Nanobody replacements at the RelE interface

The bacterial addiction module toxin RelE poses a mixed chemical problem at this site. Nonpolar and aromatic side chains lie among acidic and polar groups, spread over strands, a helix and proline-containing loops. A binder has to cover the greasy surface without burying polar atoms that have no partner.

Target sequence: MIPKPNFTLIFAPEIIAHLRAIDKKYHNLIRETIAEQLSYTPLEITRNRKPMEQPAPFSATWELRFGSQNCFRVFYEVNTVEQTVLILAIGVKDREILLIGGEEVEL

Starting nanobody (VHH, 119 residues): EVQLVESGGGLVQAGGSLRLSCAASGFTFSFSAMGWYRQAPGKQRVVVASIRSTGITNYANSVKGRFTISRDNAKNTVYLQMNSLKPEDTAVYYCARLRLFLRKGGISWGQGTQVTVSS

Predicted starting complex, target first:
Amino acid sequence: MIPKPNFTLIFAPEIIAHLRAIDKKYHNLIRETIAEQLSYTPLEITRNRKPMEQPAPFSATWELRFGSQNCFRVFYEVNTVEQTVLILAIGVKDREILLIGGEEVEL
Amino acid sequence: EVQLVESGGGLVQAGGSLRLSCAASGFTFSFSAMGWYRQAPGKQRVVVASIRSTGITNYANSVKGRFTISRDNAKNTVYLQMNSLKPEDTAVYYCARLRLFLRKGGISWGQGTQVTVSS
């Protein structure tokens, strides 16, 4: 019997647009990786997950890296009181450029 | 279109209180981090307080213990309760949507609300 997840995953509405900018053949991989990596221990630092290094207002945001050449990025925030993980953005790293919804962004 | 409309500023005596409000539209408020900034004449606009979608807050050292940021996701509104006001708190206060990533074009600001604290 699979144990119940510790955290409920909640997706920002913008995620729909972020996924549309990524080839559909990766969508199942992306959804399955998010569920596997973030449902139980979203605050554990691993090879795939770490806090973002950002100025003060963003210090609580985390980054999940996965896929071929670690090209996929999922940005999330954890509410330990409500036991939820808010999935805020999904992007693709193309060389040194991060694309979210098909647009280049800077960290 | 993102719109941020600040209100609640005014003239108050030192030691007094004000509550600022910011009505937000044009984005998914409940998934956004929000902040209050202030700008005194001739100075840079600086962060005063921030609140994440999860409710986690941060404050500038100069306002800790006196100011409280809060949010009401049902009303798409962020608040700044300002207590024990001092003349050095005099500034135009701006609400902002805090973004994880900067895009060209920068941050969109409202017009701000003036807070003036007299001796």

All structures and binding effects here are computed estimates that await experimental confirmation. Numbering is sequential along each chain and follows no antibody scheme. Each design is compared with its parent, the best design up to that point.

The binder bearing F31I, in CDR1, is predicted to underperform the parent. Isoleucine substitutes a smaller, branched side chain for a flat aromatic ring. Neither this design nor the starting one can be placed reliably on the target, so contacts cannot explain the difference. F31 stays.

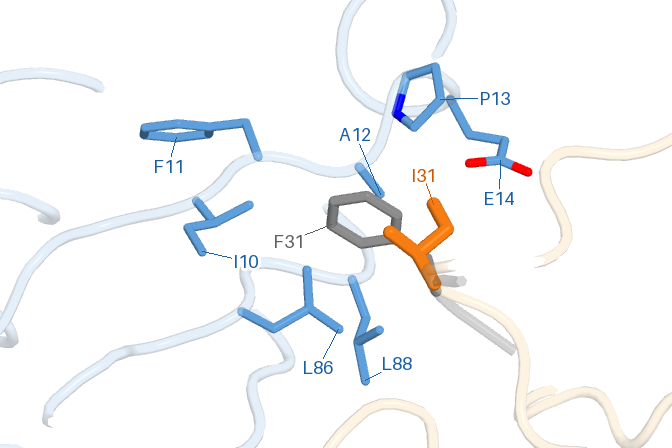
F31I near target F11, P13 and L86, with the old side chain in gray, the new one in orange and target residues in blue. Throughout, dashed lines are the polar contacts of just the one model drawn; the description keeps to bonds found in a majority of the models.

If T54A is introduced into CDR2, predicted binding improves. The previously uncertain complex now has a defined pose, in which binder A54 rests against target E77 and N79 and makes a backbone hydrogen bond to E77. Removing threonine's branch may let the loop approach this strand more closely. This design becomes the parent.

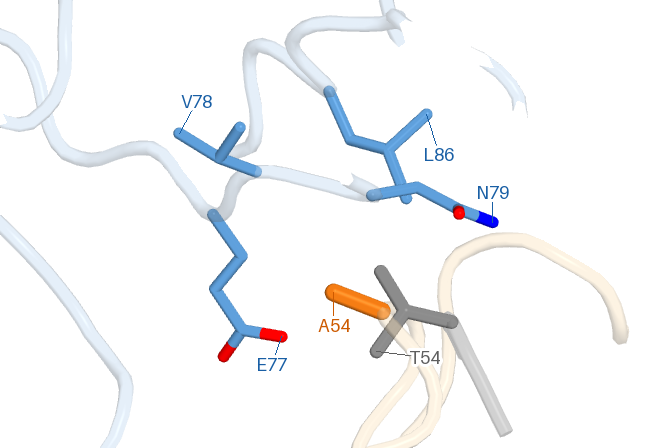
T54A beside target E77, V78, N79 and L86.

For F31L, the prediction is much worse binding. In the parent, binder F31 covers a nonpolar patch formed by target I10, F11, A12, P13, L86 and L88. With leucine, the pose becomes uncertain. Leucine is also hydrophobic, so the breadth and shape of the ring probably matter.

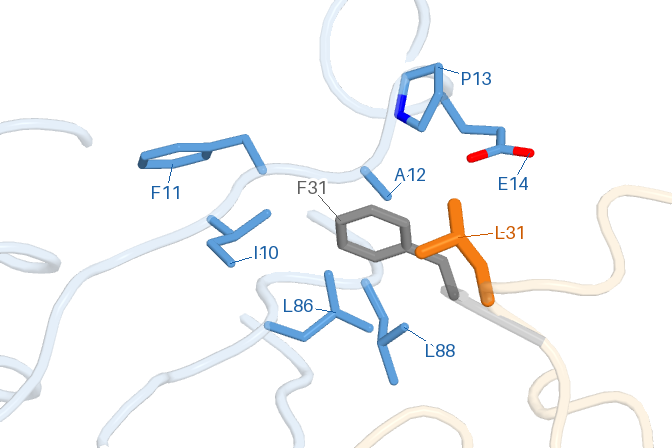
F31L with target I10, F11, P13, L86 and L88.

Next is the binder carrying F31V, which is computed to fall far below the parent. Valine is smaller still, and no dependable arrangement replaces the ring's contacts around target P13. As with isoleucine and leucine, an aliphatic side chain seems unable to cover what phenylalanine does.

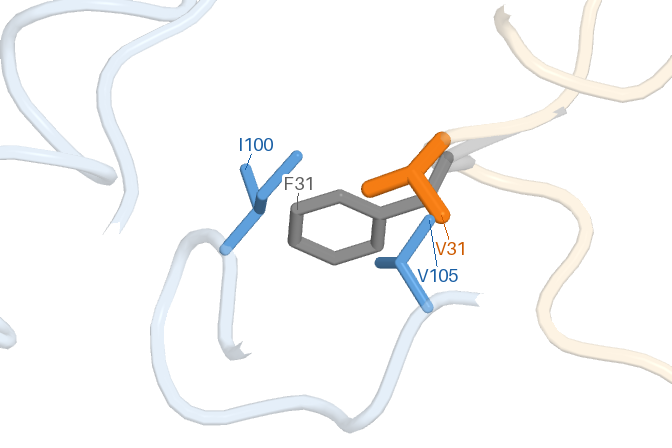
F31V with target I100 and V105, the parent overlaid on the new pose.

Consider F101E, in CDR3, which is expected to weaken binding sharply. The parent's F101 sits among target M52, F75, L98, I100, V105 and L107, whereas the variant has no reliable placement. Burying a carboxylate in this hydrophobic cluster would probably strip it of water with little compensation.

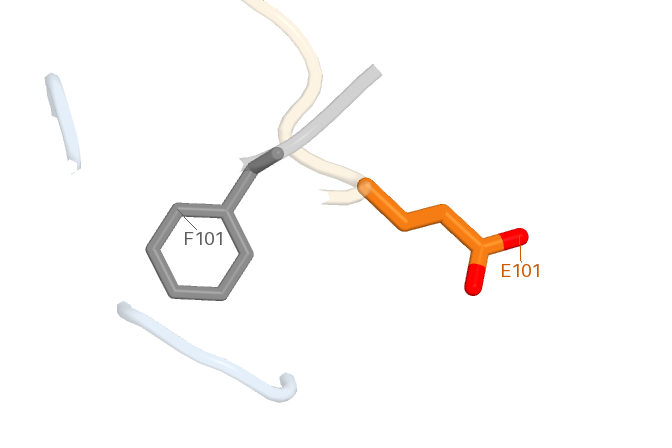
F101E with the parent overlaid on the new pose and no target residue close enough to draw.

The binder bearing F101V is modelled to bind less well than the parent. Valine keeps the position nonpolar, but the pose is again unresolved. Spanning the cluster around target M52 and F75 appears to take size as well as hydrophobicity, and binder F101 is retained.

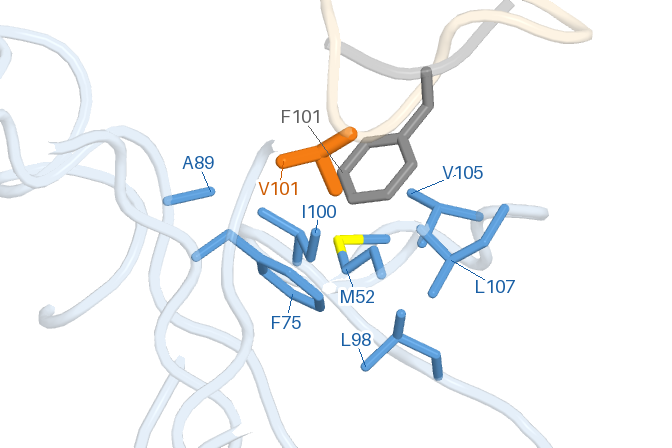
F101V among target M52, F75, I100, V105 and L107.

Introducing S50I into CDR2 weakens predicted binding. The small binder S50 lies against target P57, and with isoleucine the complex is no longer well defined. The larger side chain may crowd a target loop that already fits closely.

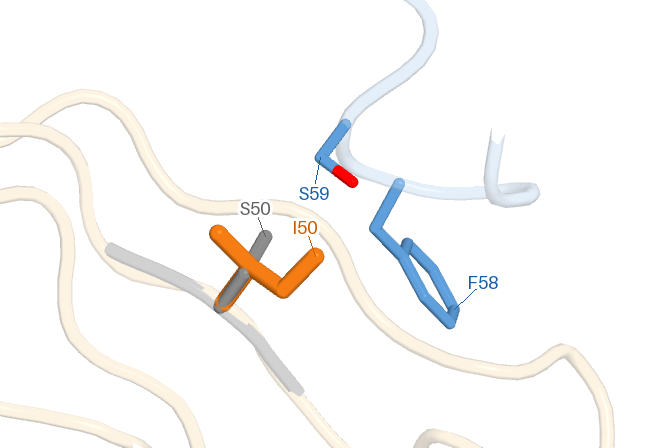
S50I near target F58 and S59, the parent overlaid on the new pose.

The forecast for L102Y, in CDR3, is worse binding. Binder L102 contacts target F58 in the parent, but the tyrosine design yields no trustworthy pose. Although two aromatic rings can pair well, tyrosine's length or hydroxyl may not suit this space.

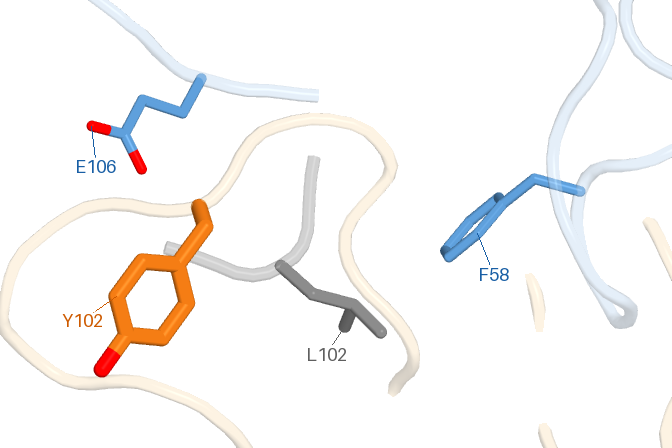
L102Y with target F58 and E106.

The binder carrying T28M, in CDR1, trails the parent in predicted binding. Binder T28 touches target P13, which also meets the binder's F31. With methionine the placement is uncertain, perhaps because a long, flexible chain fits this helix less neatly than compact threonine.

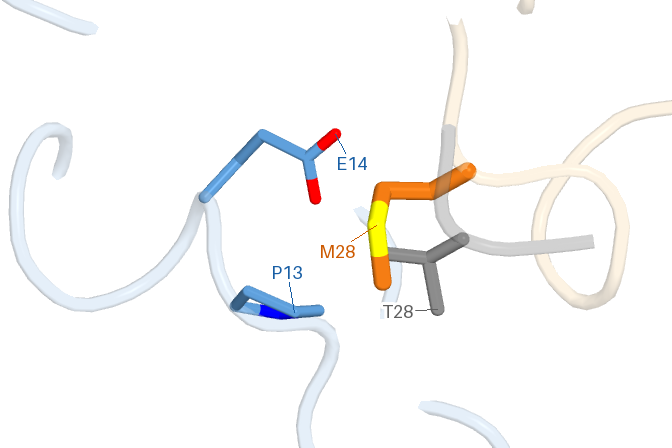
T28M beside target P13 and E14.

Take S53P, in CDR2, which improves computed binding. Binder S53 hydrogen bonds to target E77 through both backbone and side chain, while proline gives up those bonds and simply rests against E77. The contacts alone do not explain the gain. Proline restricts the backbone and may hold the loop in a suitable shape. S53P is carried forward with T54A.

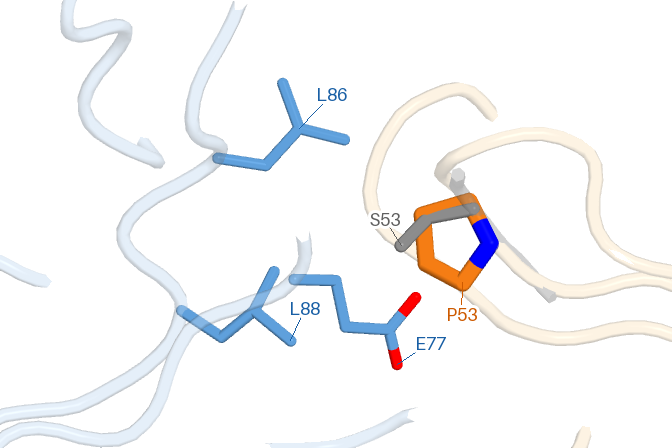
S53P with target E77, L86 and L88.

The binder bearing A54W is predicted to fare far worse than the parent. Alanine fits against target E77 and N79, but tryptophan leaves the binder without a convincing pose. Since alanine also outranks threonine, limited room beside this strand is a reasonable inference.

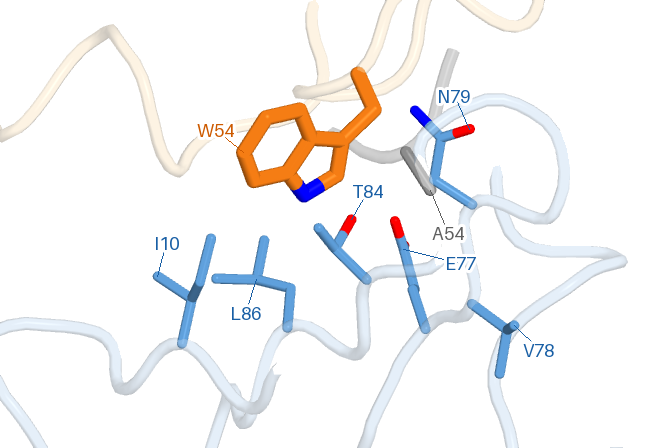
A54W near target E77, N79, T84 and L86.

If K104R is introduced into CDR3, binding is expected to stay about the same. Neither lysine nor arginine holds a persistent target contact in this comparison, and the positive charge is conserved. The parent keeps K104.

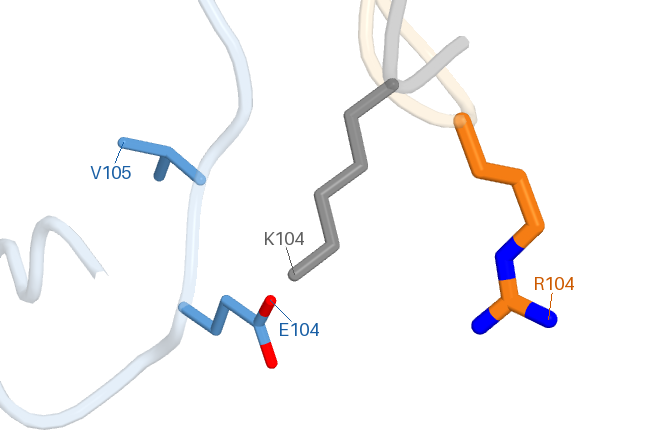
K104R with target E104 and V105.

For R99P, in CDR3, the prediction is much better binding. Binder R99 only grazes target F58, whereas proline sits against its ring. Elsewhere, binder A54 gains a backbone hydrogen bond to target N79, binder L102 gains one to target Q54, and binder N58 meets target A56. Proline pairs well with aromatic rings and may also shape CDR3 so that the whole interface seats better. R99P joins the parent.

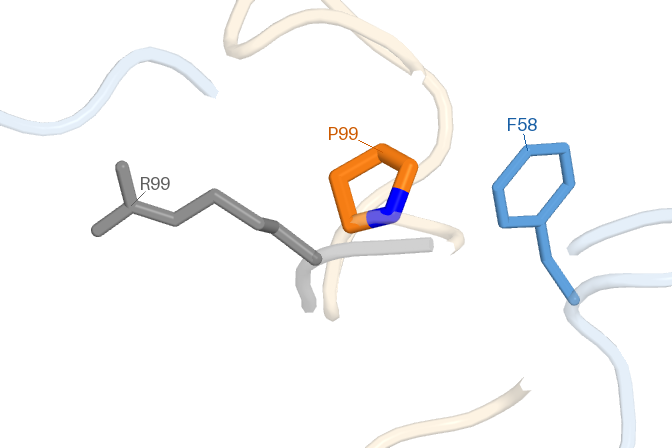
R99P beside target F58.

Next comes the binder carrying G55N, in CDR2, which is modelled to outperform the parent. Glycine has no lasting target contact, and asparagine only brushes target N79. Binder framework residue V47 now meets target P57 and binder N58 hydrogen bonds to target S59, while the backbone bond from binder A54 to target N79 disappears. The benefit may therefore come indirectly, from a small shift in seating. G55N is kept.

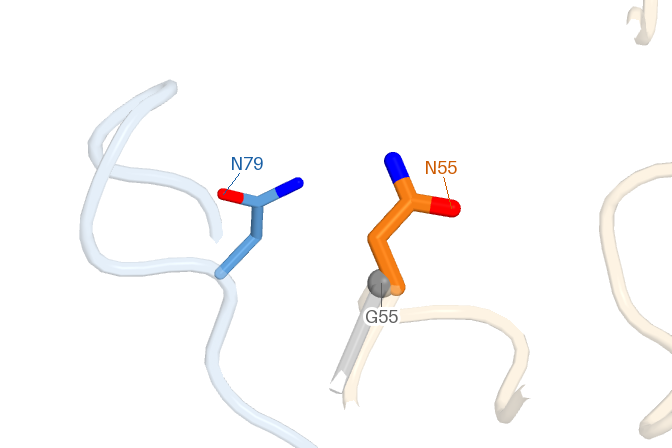
G55N beside target N79.

Consider L100G, in CDR3, which greatly weakens predicted binding. Binder L100 lies against target L88, while glycine merely skims target F58. Binder F101 and L102 pick up contacts with target T61 and I100, respectively. However, binder V47 and S50 both lose target P57, and binder R52 loses its hydrogen bond to the backbone of target S59. Removing the side chain probably leaves a gap and loosens the loop, so L100 stays.

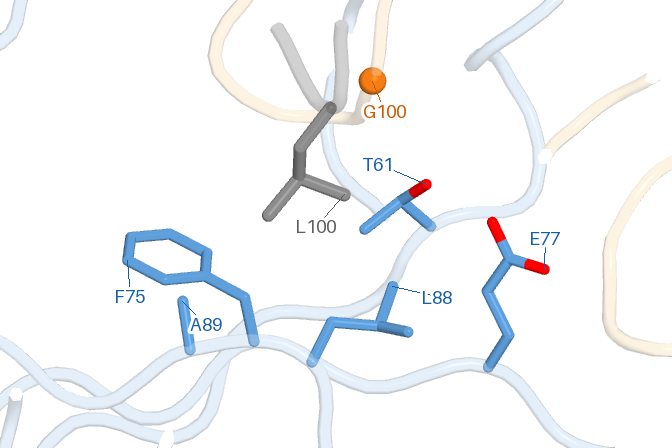
L100G with target T61, F75, E77, L88 and A89.

The binder bearing P99Y is computed to underperform the parent by a wide margin. Tyrosine makes only glancing contact with target F58, where proline sits snugly. Binder L98 reaches target F58 and binder L100 reaches target F75, but the hydrogen bond from binder N58 to target S59 is lost. Both tyrosine and arginine rank far below proline, which suggests that its compact shape or backbone constraint is what counts.

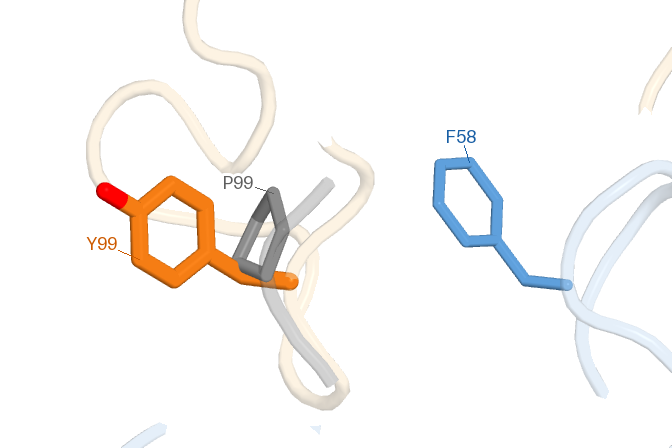
P99Y beside target F58.

The best design overall carries S53P+T54A+G55N+R99P. It has a confidently modelled interface and is predicted to bind far better than the starting nanobody.

Final sequence: EVQLVESGGGLVQAGGSLRLSCAASGFTFSFSAMGWYRQAPGKQRVVVASIRPANITNYANSVKGRFTISRDNAKNTVYLQMNSLKPEDTAVYYCARLPLFLRKGGISWGQGTQVTVSS

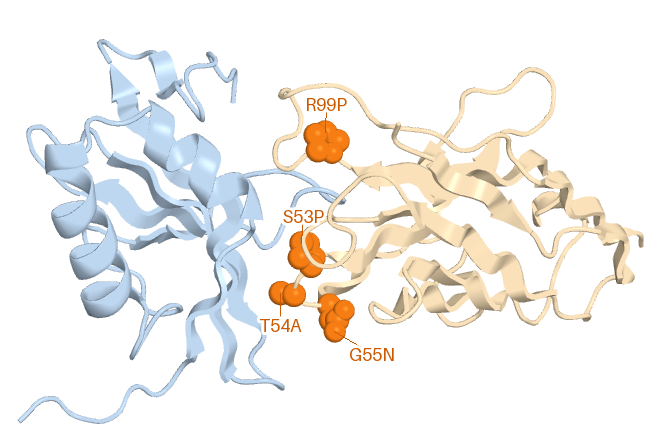
The final complex, with the target in pale blue, the binder in pale orange and side chains that differ from the start as orange spheres.

The predictions favor a binder that places phenylalanine on each of two hydrophobic patches: F31 on target I10 through P13 and L86, and F101 among target M52, F75, I100, V105 and L107. They also favor leucine at binder positions 100 and 102, against target L88 and F58, and compact residues at binder 28 and 50, against target P13 and P57. Proline is preferred at binder 53 and especially 99, with alanine at 54 and asparagine at 55. In the final model, binder R52 answers the site's polar groups, forming a salt bridge with target E77 and hydrogen bonds to target T61 and the backbone of P57 and S59, although no replacement tests its contribution. The changes to avoid in the binder are smaller aliphatic side chains at 31 or 101, negative charge at 101, glycine at 100, and added bulk at 28, 50, 54, 99 or 102.